Biochemist: The target is the tRNA threonylcarbamoyladenosine biosynthesis protein TsaE, from the Patescibacteria group.

Target sequence: MKYEVKNLEELRAVADSVLRSFIEMPQKSNATVVGLSGDLGAGKTAFTKCVASILGINEVVTSPTFVLEKGYAIPRGSLLGERFTKLIHIDAYRLESEKEMQALEWEALLLDEHNLIFIEWPEQVKGVLPKDIIMISFQYVDEGVRSVTVE

Starting minibinder: QEFDEEAYREIEREFRRLQRMASELENLSPEGRRLFRAGARFYSELRARYQRTRESGELSEGEREWFREDTLEPMEDILEQLRELLEREAAQ

Modelled complex:
């Protein structure tokens, strides 16, 4: 699916659509991983903030570029609260190798089916990403317009 | 979500303060120094995007909304992370 979005409200509508698609997905034995690719300023962090807001997360969501990973509790009464207990936001921008994912205990994160993981700059760690990763690509199209491709 | 020169000046003032703090901190560990440099580099990349957008001289209504979310707020977020790093290092 390819969307052209002209503002943050339209970006939020895309995020809502993606999250609602998870309601119909078969239950998995491992984490659900969403990769967010695109240049600086293309909308990746803004998308993650929309996701957190839709999930009812009241904490301030910031990109964990420096600390690599930040987790947020998903309220049980929220849209996906019966399926997921944590939203985990990872930013791989500063990683130089896939081996650095070990410092995050990446394998343990993947084994928990109640983890919903959003990872920015997934191309930096391509060799350790799960085969069933959902890829979302962000591209600058025009002034004020972004393209969001959900694969 | 307008281009906010005063907010930008406050952000830059804080960055300069953190750079001074990092240079004056006698017990900044080698790992702490490495992390500070990495954060400062990422901050500089965001600042370059901010300046390029500003120099274009044009901010459409839609671009104003994206601009704060994609540039200014991430710059603020990195500074908060750098501040926390330096405070932890100073407390050791």
């Amino acid at each position: 699916m390819k969307y052209e979005v002209k503002n943050l409200e339209e970006l939020r509508a895309v995020a809502d659509s993606v999250l609602r698609s998870f309601i119909e997905m078969p239950q998995k034995s491992n984490a659900t991983v969403v990769g967010l690719s695109g240049d600086l300023g293309a909308g990746k962090t803004a998308f993650t903030k929309c996701v957190a807001s839709i999930l009812g997360i009241n904490e301030v969501v910031t990109s964990p570029t420096f600390v690599l990973e930040k987790g947020y509790a998903i309220p049980r009464g929220s849209l996906l609260g019966e399926r997921f207990t944590k939203l985990i936001h990872i930013d791989a921008y500063r990683l130089e190798s896939e081996k650095e994912m070990q410092a995050l205990e990446w394998e343990a994160l993947l084994l928990d089916e109640h983890n919903l993981i959003f990872i920015e700059w997934p191309e930096q760690v391509k060799g350790v990403l799960p085969k069933d990763i959902i890829m979302i690509s962000f591209q600058y199209v025009d002034e004020g317009v972004r393209s969001v491709t959900v694969e | 979500q307008e281009f906010d020169e005063e907010a930008y000046r406050e952000i830059e003032r804080e960055f300069r303060r953190l750079q001074r703090m990092a240079s004056e901190l006698e017990n900044l560990s080698p790992e702490g120094r490495r992390l500070f440099r990495a954060g400062a580099r990422f901050y500089s990349e965001l600042r370059a995007r901010y300046q390029r957008t500003r120099e274009s001289g044009e901010l459409s209504e839609g671009e104003r909304e994206w601009f704060r979310e994609d540039t200014l707020e991430p710059m603020e977020d990195i500074l908060e992370q750098l501040r926390e790093l330096l405070e932890r290092e100073a407390a050791q």

Every structure and outcome here reflects how a prediction model sees the interface, rather than a laboratory measurement. What does the first step, F42M, do?

Structural biologist: Predicted affinity stays about the same, so the starting design remains the parent sequence. Binder Phe42, in helix 2, rests against target Leu40, Thr65 and Tyr93. Methionine might be an adequate hydrophobic replacement, but its placement is uncertain.

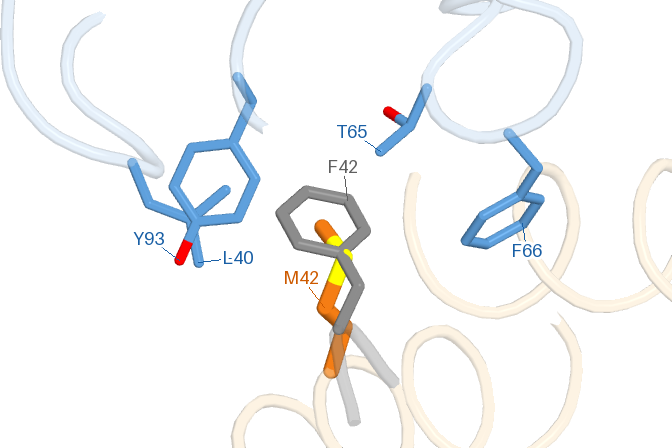
F42M near target Leu40, Thr65, Phe66 and Tyr93, with the old side chain gray, the new one orange and target residues blue. Each close-up shows one of several predicted models, with close polar atoms joined by dashes; a bond that most other predictions lack is treated as absent in the text.

Biochemist: And F42M/E65R?

Structural biologist: The modelled interaction is essentially unchanged, and neither substitution is kept. Binder Glu65, in helix 3, touches target Leu8. Reversing its charge seems tolerated, though neither new side chain can be placed reliably.

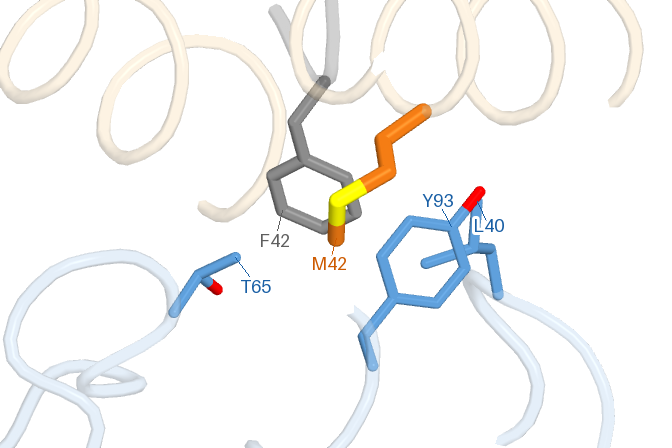
F42M with target Leu40, Thr65 and Tyr93.

Biochemist: What about W66Q?

Structural biologist: It is expected to reduce affinity and is dropped. Binder Trp66, in helix 3, lies against target residues including Val5, Leu8, Leu11 and Arg146, and hydrogen-bonds to the Gly144 backbone. Glutamine's position is unclear, but it is probably too polar for this partly hydrophobic patch.

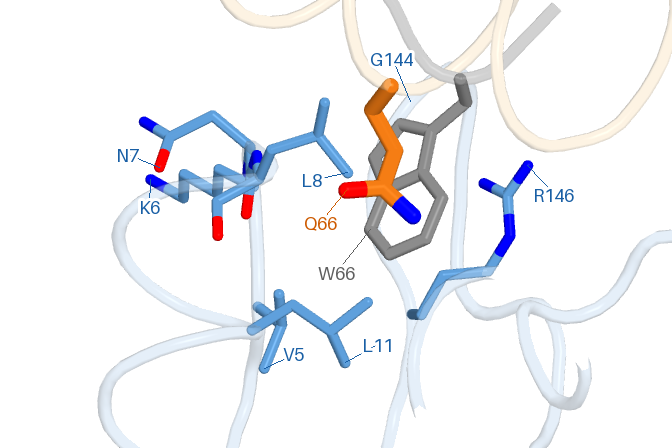
W66Q with target Val5, Leu8, Leu11, Gly144 and Arg146.

Biochemist: How does W66V compare?

Structural biologist: It is expected to bind about as well as the parent sequence, which stays. Valine still reaches target Asn7, Leu8 and Arg146, while nearby contacts rearrange. That suggests a smaller nonpolar side chain can stand in for the ring.

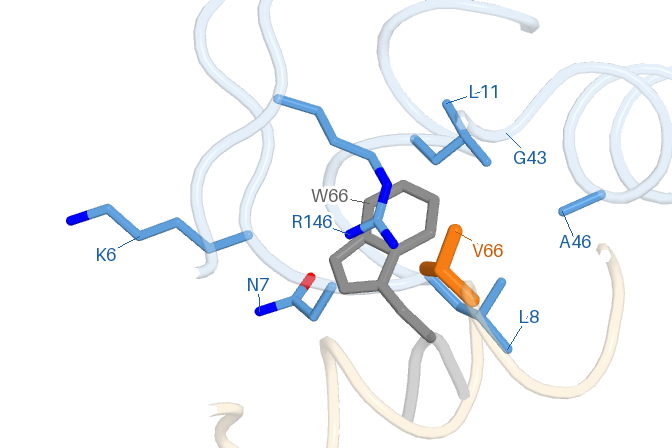
W66V with target Asn7, Leu8, Leu11 and Arg146.

Biochemist: What happens with L82H?

Structural biologist: Predicted binding holds level, and the substitution is not kept. Binder Leu82, in helix 3, leans on target Phe66, which histidine only grazes. Binder Ala38 gains contact with that ring, perhaps compensating.

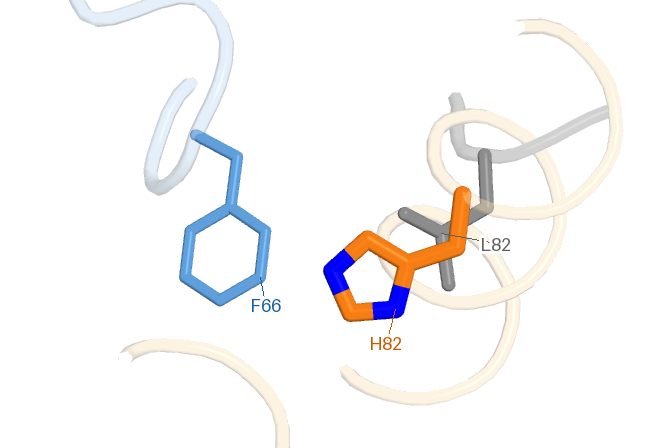
L82H beside target Phe66.

Biochemist: And E69D/I78M?

Structural biologist: The modelled interaction gets stronger, and both helix 3 substitutions enter the parent sequence. The shorter Asp69 keeps the salt bridge to target Lys49 and sits against Ala46 and Lys49 instead of Leu8. Binder Met78 brushes target Thr65, where isoleucine had no consistent partner. Elsewhere, binder Arg37 gains a salt bridge to target Glu96. Neither substitution can be credited alone.

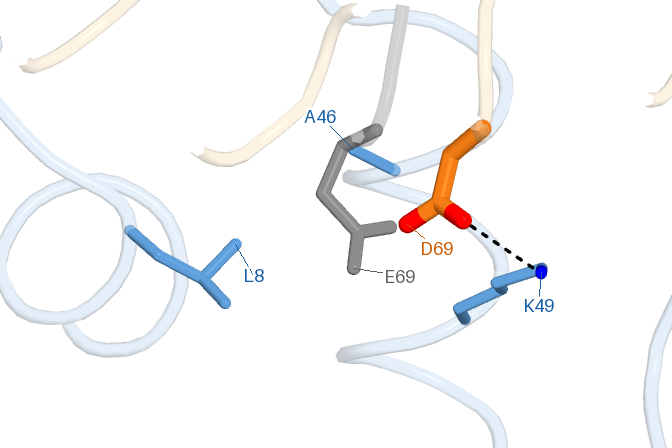
E69D with target Leu8, Ala46 and Lys49.

Biochemist: What comes of E45P/P74R?

Structural biologist: This is expected to be a much weaker binder, so it is discarded. Binder Glu45 lightly touches target Leu40 and Tyr93, while binder Pro74, in helix 3, meets target Ser63. Neither replacement has a dependable position. Proline could disrupt helix 2, and arginine could crowd the interface, but both explanations are inferences.

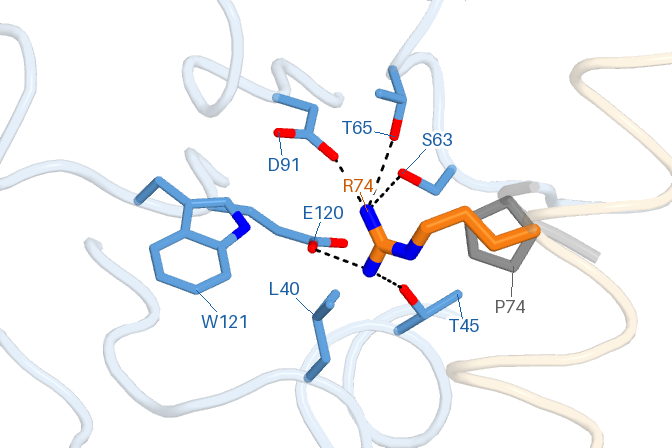
P74R with target Thr45, Ser63, Thr65, Asp91 and Glu120.

Biochemist: How about R41P?

Structural biologist: Predicted affinity falls, and arginine stays. Binder Arg41 lies against target Tyr93 and hydrogen-bonds to it. The variant's geometry is uncertain, but proline cannot donate a hydrogen bond and may distort helix 2.

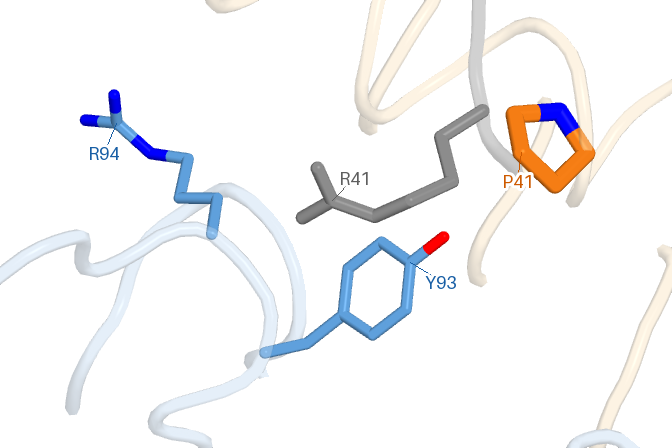
R41P with target Tyr93 and Arg94.

Biochemist: What does W66I do?

Structural biologist: It is expected to enhance affinity and is carried forward. Isoleucine keeps the contacts tryptophan makes in the parent sequence, with target Asn7, Leu11, Ala46 and Arg146, and adds Leu8. Binder Asp70 also settles against target Lys44. A compact hydrophobe may fit best here, less polar than glutamine and fuller than valine, although those steps used an earlier parent sequence.

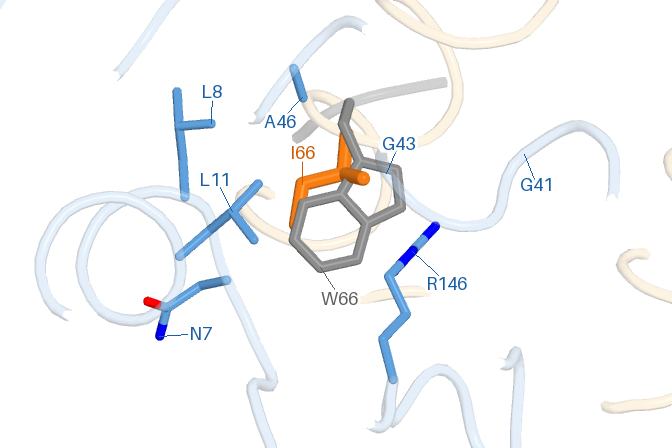
W66I with target Asn7, Leu8, Leu11, Ala46 and Arg146.

Biochemist: And A38H/D70E?

Structural biologist: The modelled interaction gets much weaker, so both are dropped. Binder Asp70, in helix 3, hydrogen-bonds to the target backbone from Gly43 through Ala46, an arrangement that suits a carboxylate. The longer glutamate shifts those bonds to Gly41 through Thr45. In helix 2, binder His38 keeps alanine's contact with target Arg94 and adds hydrogen bonds to its backbone and to Glu96. These contacts don't explain so large a loss, though strain at either position might.

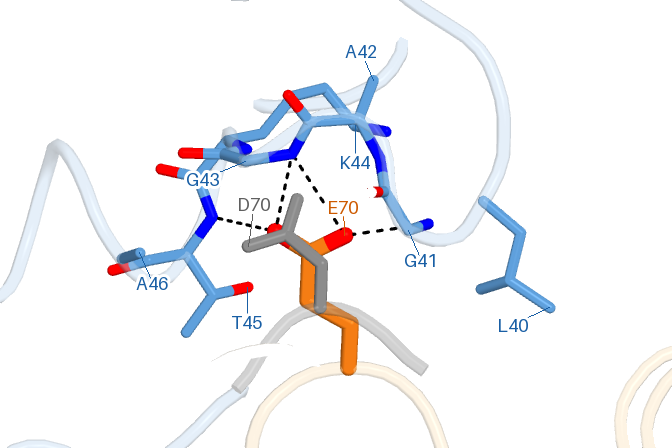
D70E with the target stretch from Leu40 to Ala46.

Biochemist: What about R41Y/D70Y?

Structural biologist: The pair is expected to reduce affinity sharply and is set aside. It replaces binder Arg41, which hydrogen-bonds to the backbone of target Tyr93, and removes the binder's Asp70 carboxylate. Neither tyrosine is placed with confidence, but a bulky neutral ring seems unlikely to reproduce aspartate's backbone bonds.

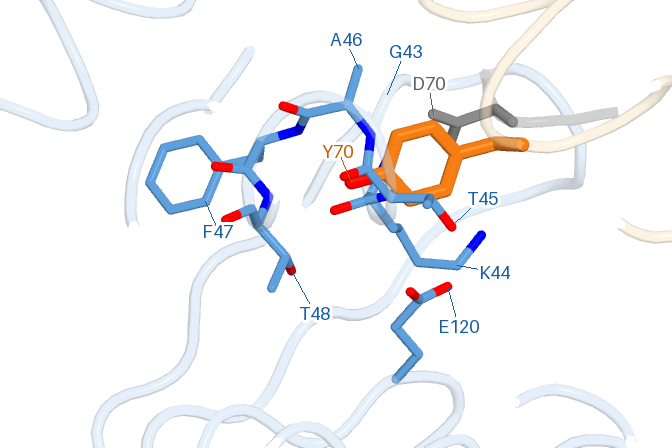
D70Y, laid onto the earlier design's pose, with target Gly43 through Thr48 and Glu120.

Biochemist: How does P74L/D77L fare?

Structural biologist: A weaker binder is predicted, so the parent sequence stands. In helix 3, binder Pro74 meets target Ser63, and binder Asp77 skims target Ser63 and Phe66. Both leucines reach target Thr65, with Leu74 retaining Ser63. However, helix 2 loses contacts with target Arg94 and Glu96, including the salt bridge, which may outweigh the added packing.

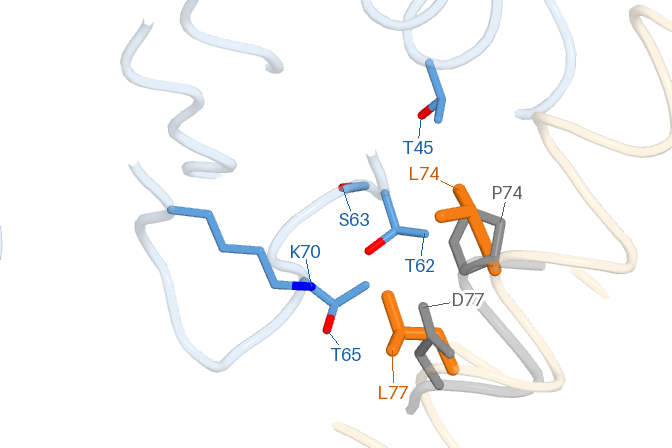
P74L/D77L with target Thr62, Ser63 and Thr65.

Biochemist: And L35E/R49L?

Structural biologist: Modelled binding weakens greatly, and neither helix 2 substitution is kept. Binder Leu35 touches target Phe66 and Arg94, whereas glutamate retains only Phe66. Binder position 49 trades target Tyr140 for Leu40. The salt bridge to target Glu96 disappears again. Putting a charge against Phe66 may be costly, but this step doesn't separate the two substitutions.

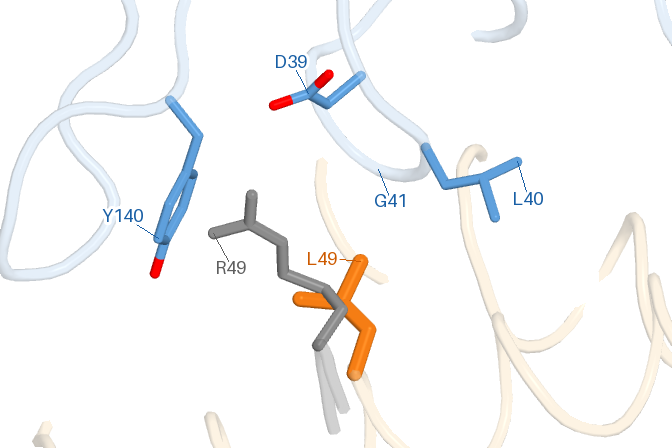
R49L with target Asp39, Leu40, Gly41 and Tyr140.

Biochemist: What happens with G62T?

Structural biologist: This is expected to be a stronger binder and becomes the parent sequence. Binder Gly62, early in helix 3, hardly reaches target Lys6, Asn7 and Leu8. Threonine supplies a side chain that nestles against Asn7 and Leu8, and binder Ser60 regains a backbone hydrogen bond with target Glu143. Filling that space plausibly helps, even though binder Ile66 loses some contacts.

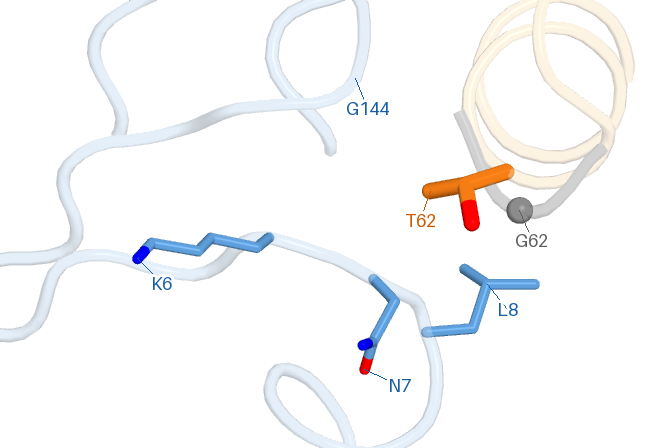
G62T with target Lys6, Asn7, Leu8 and Gly144.

Biochemist: How about S60Q/T62V?

Structural biologist: The modelled interaction gets weaker, and both are rejected. Valine preserves threonine's contacts and adds target Lys6. In the binder's loop, though, Ser60 hydrogen-bonds to target Glu143, while glutamine finds no lasting partner. That loss may be responsible, but removing threonine's hydroxyl could also matter.

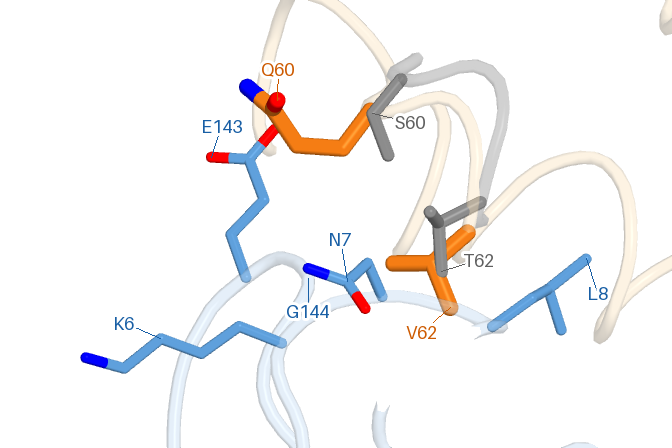
S60Q/T62V with target Lys6, Asn7, Leu8 and Glu143.

Biochemist: And L59M?

Structural biologist: It is expected to enhance affinity and is kept. At this binder loop position, leucine and methionine both make only glancing contact with target Glu143, and elsewhere binder Gln81 loses touch with target Val67. The contacts don't explain the gain.

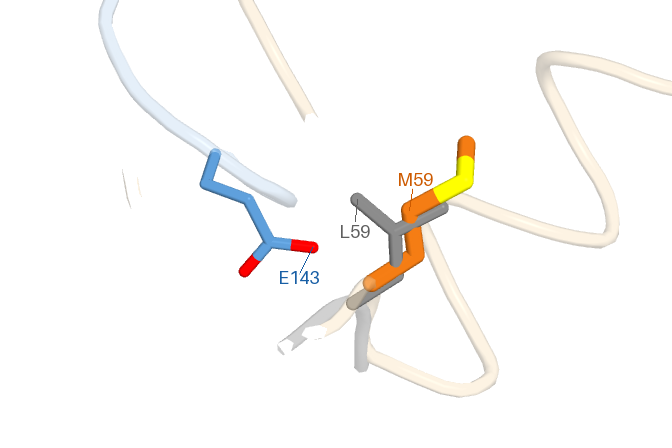
L59M beside target Glu143.

Biochemist: Which design is best overall?

Structural biologist: The one carrying L59M/G62T/W66I/E69D/I78M. It is expected to be a much stronger binder than the starting design, and its interface is confidently predicted.

Final sequence: QEFDEEAYREIEREFRRLQRMASELENLSPEGRRLFRAGARFYSELRARYQRTRESGEMSETEREIFRDDTLEPMEDMLEQLRELLEREAAQ

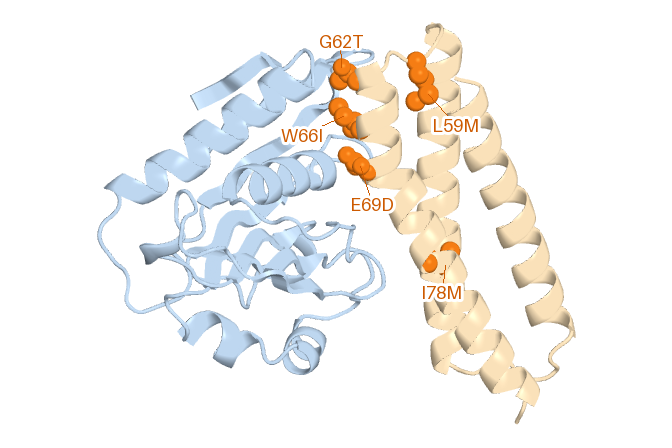
The final complex, with the target pale blue, the binder pale orange and side chains that differ from the start as orange spheres.

Biochemist: So what does this target want from a binder?

Structural biologist: On binder helix 3, the predictions favor short acidic side chains: Asp70 to hydrogen-bond with the target backbone from Gly43 to Ala46, and Asp69, alongside Glu73, to pair with target Lys49. They favor a compact hydrophobe, isoleucine, at binder position 66 beside target Arg146, and threonine at 62 beside target Asn7. Binder Met78, which arrives together with Asp69, ends up against target Phe66.

On helix 2, the favored design has hydrophobic Leu35 and Phe42 around target Phe66, with Phe42 also covering target Leu40 and Tyr93. Binder Arg34 and Arg37 pair with target Glu100 and Glu96, respectively. In the binder's loop, Ser60 hydrogen-bonds to target Glu143, and methionine is preferred at 59 for unclear reasons.

The predictions argue against glutamine at 66 and proline within helix 2. They also disfavor enlarging binder Asp70 or Ser60, replacing Pro74 or putting a charge at 35, although those warnings come only from paired substitutions.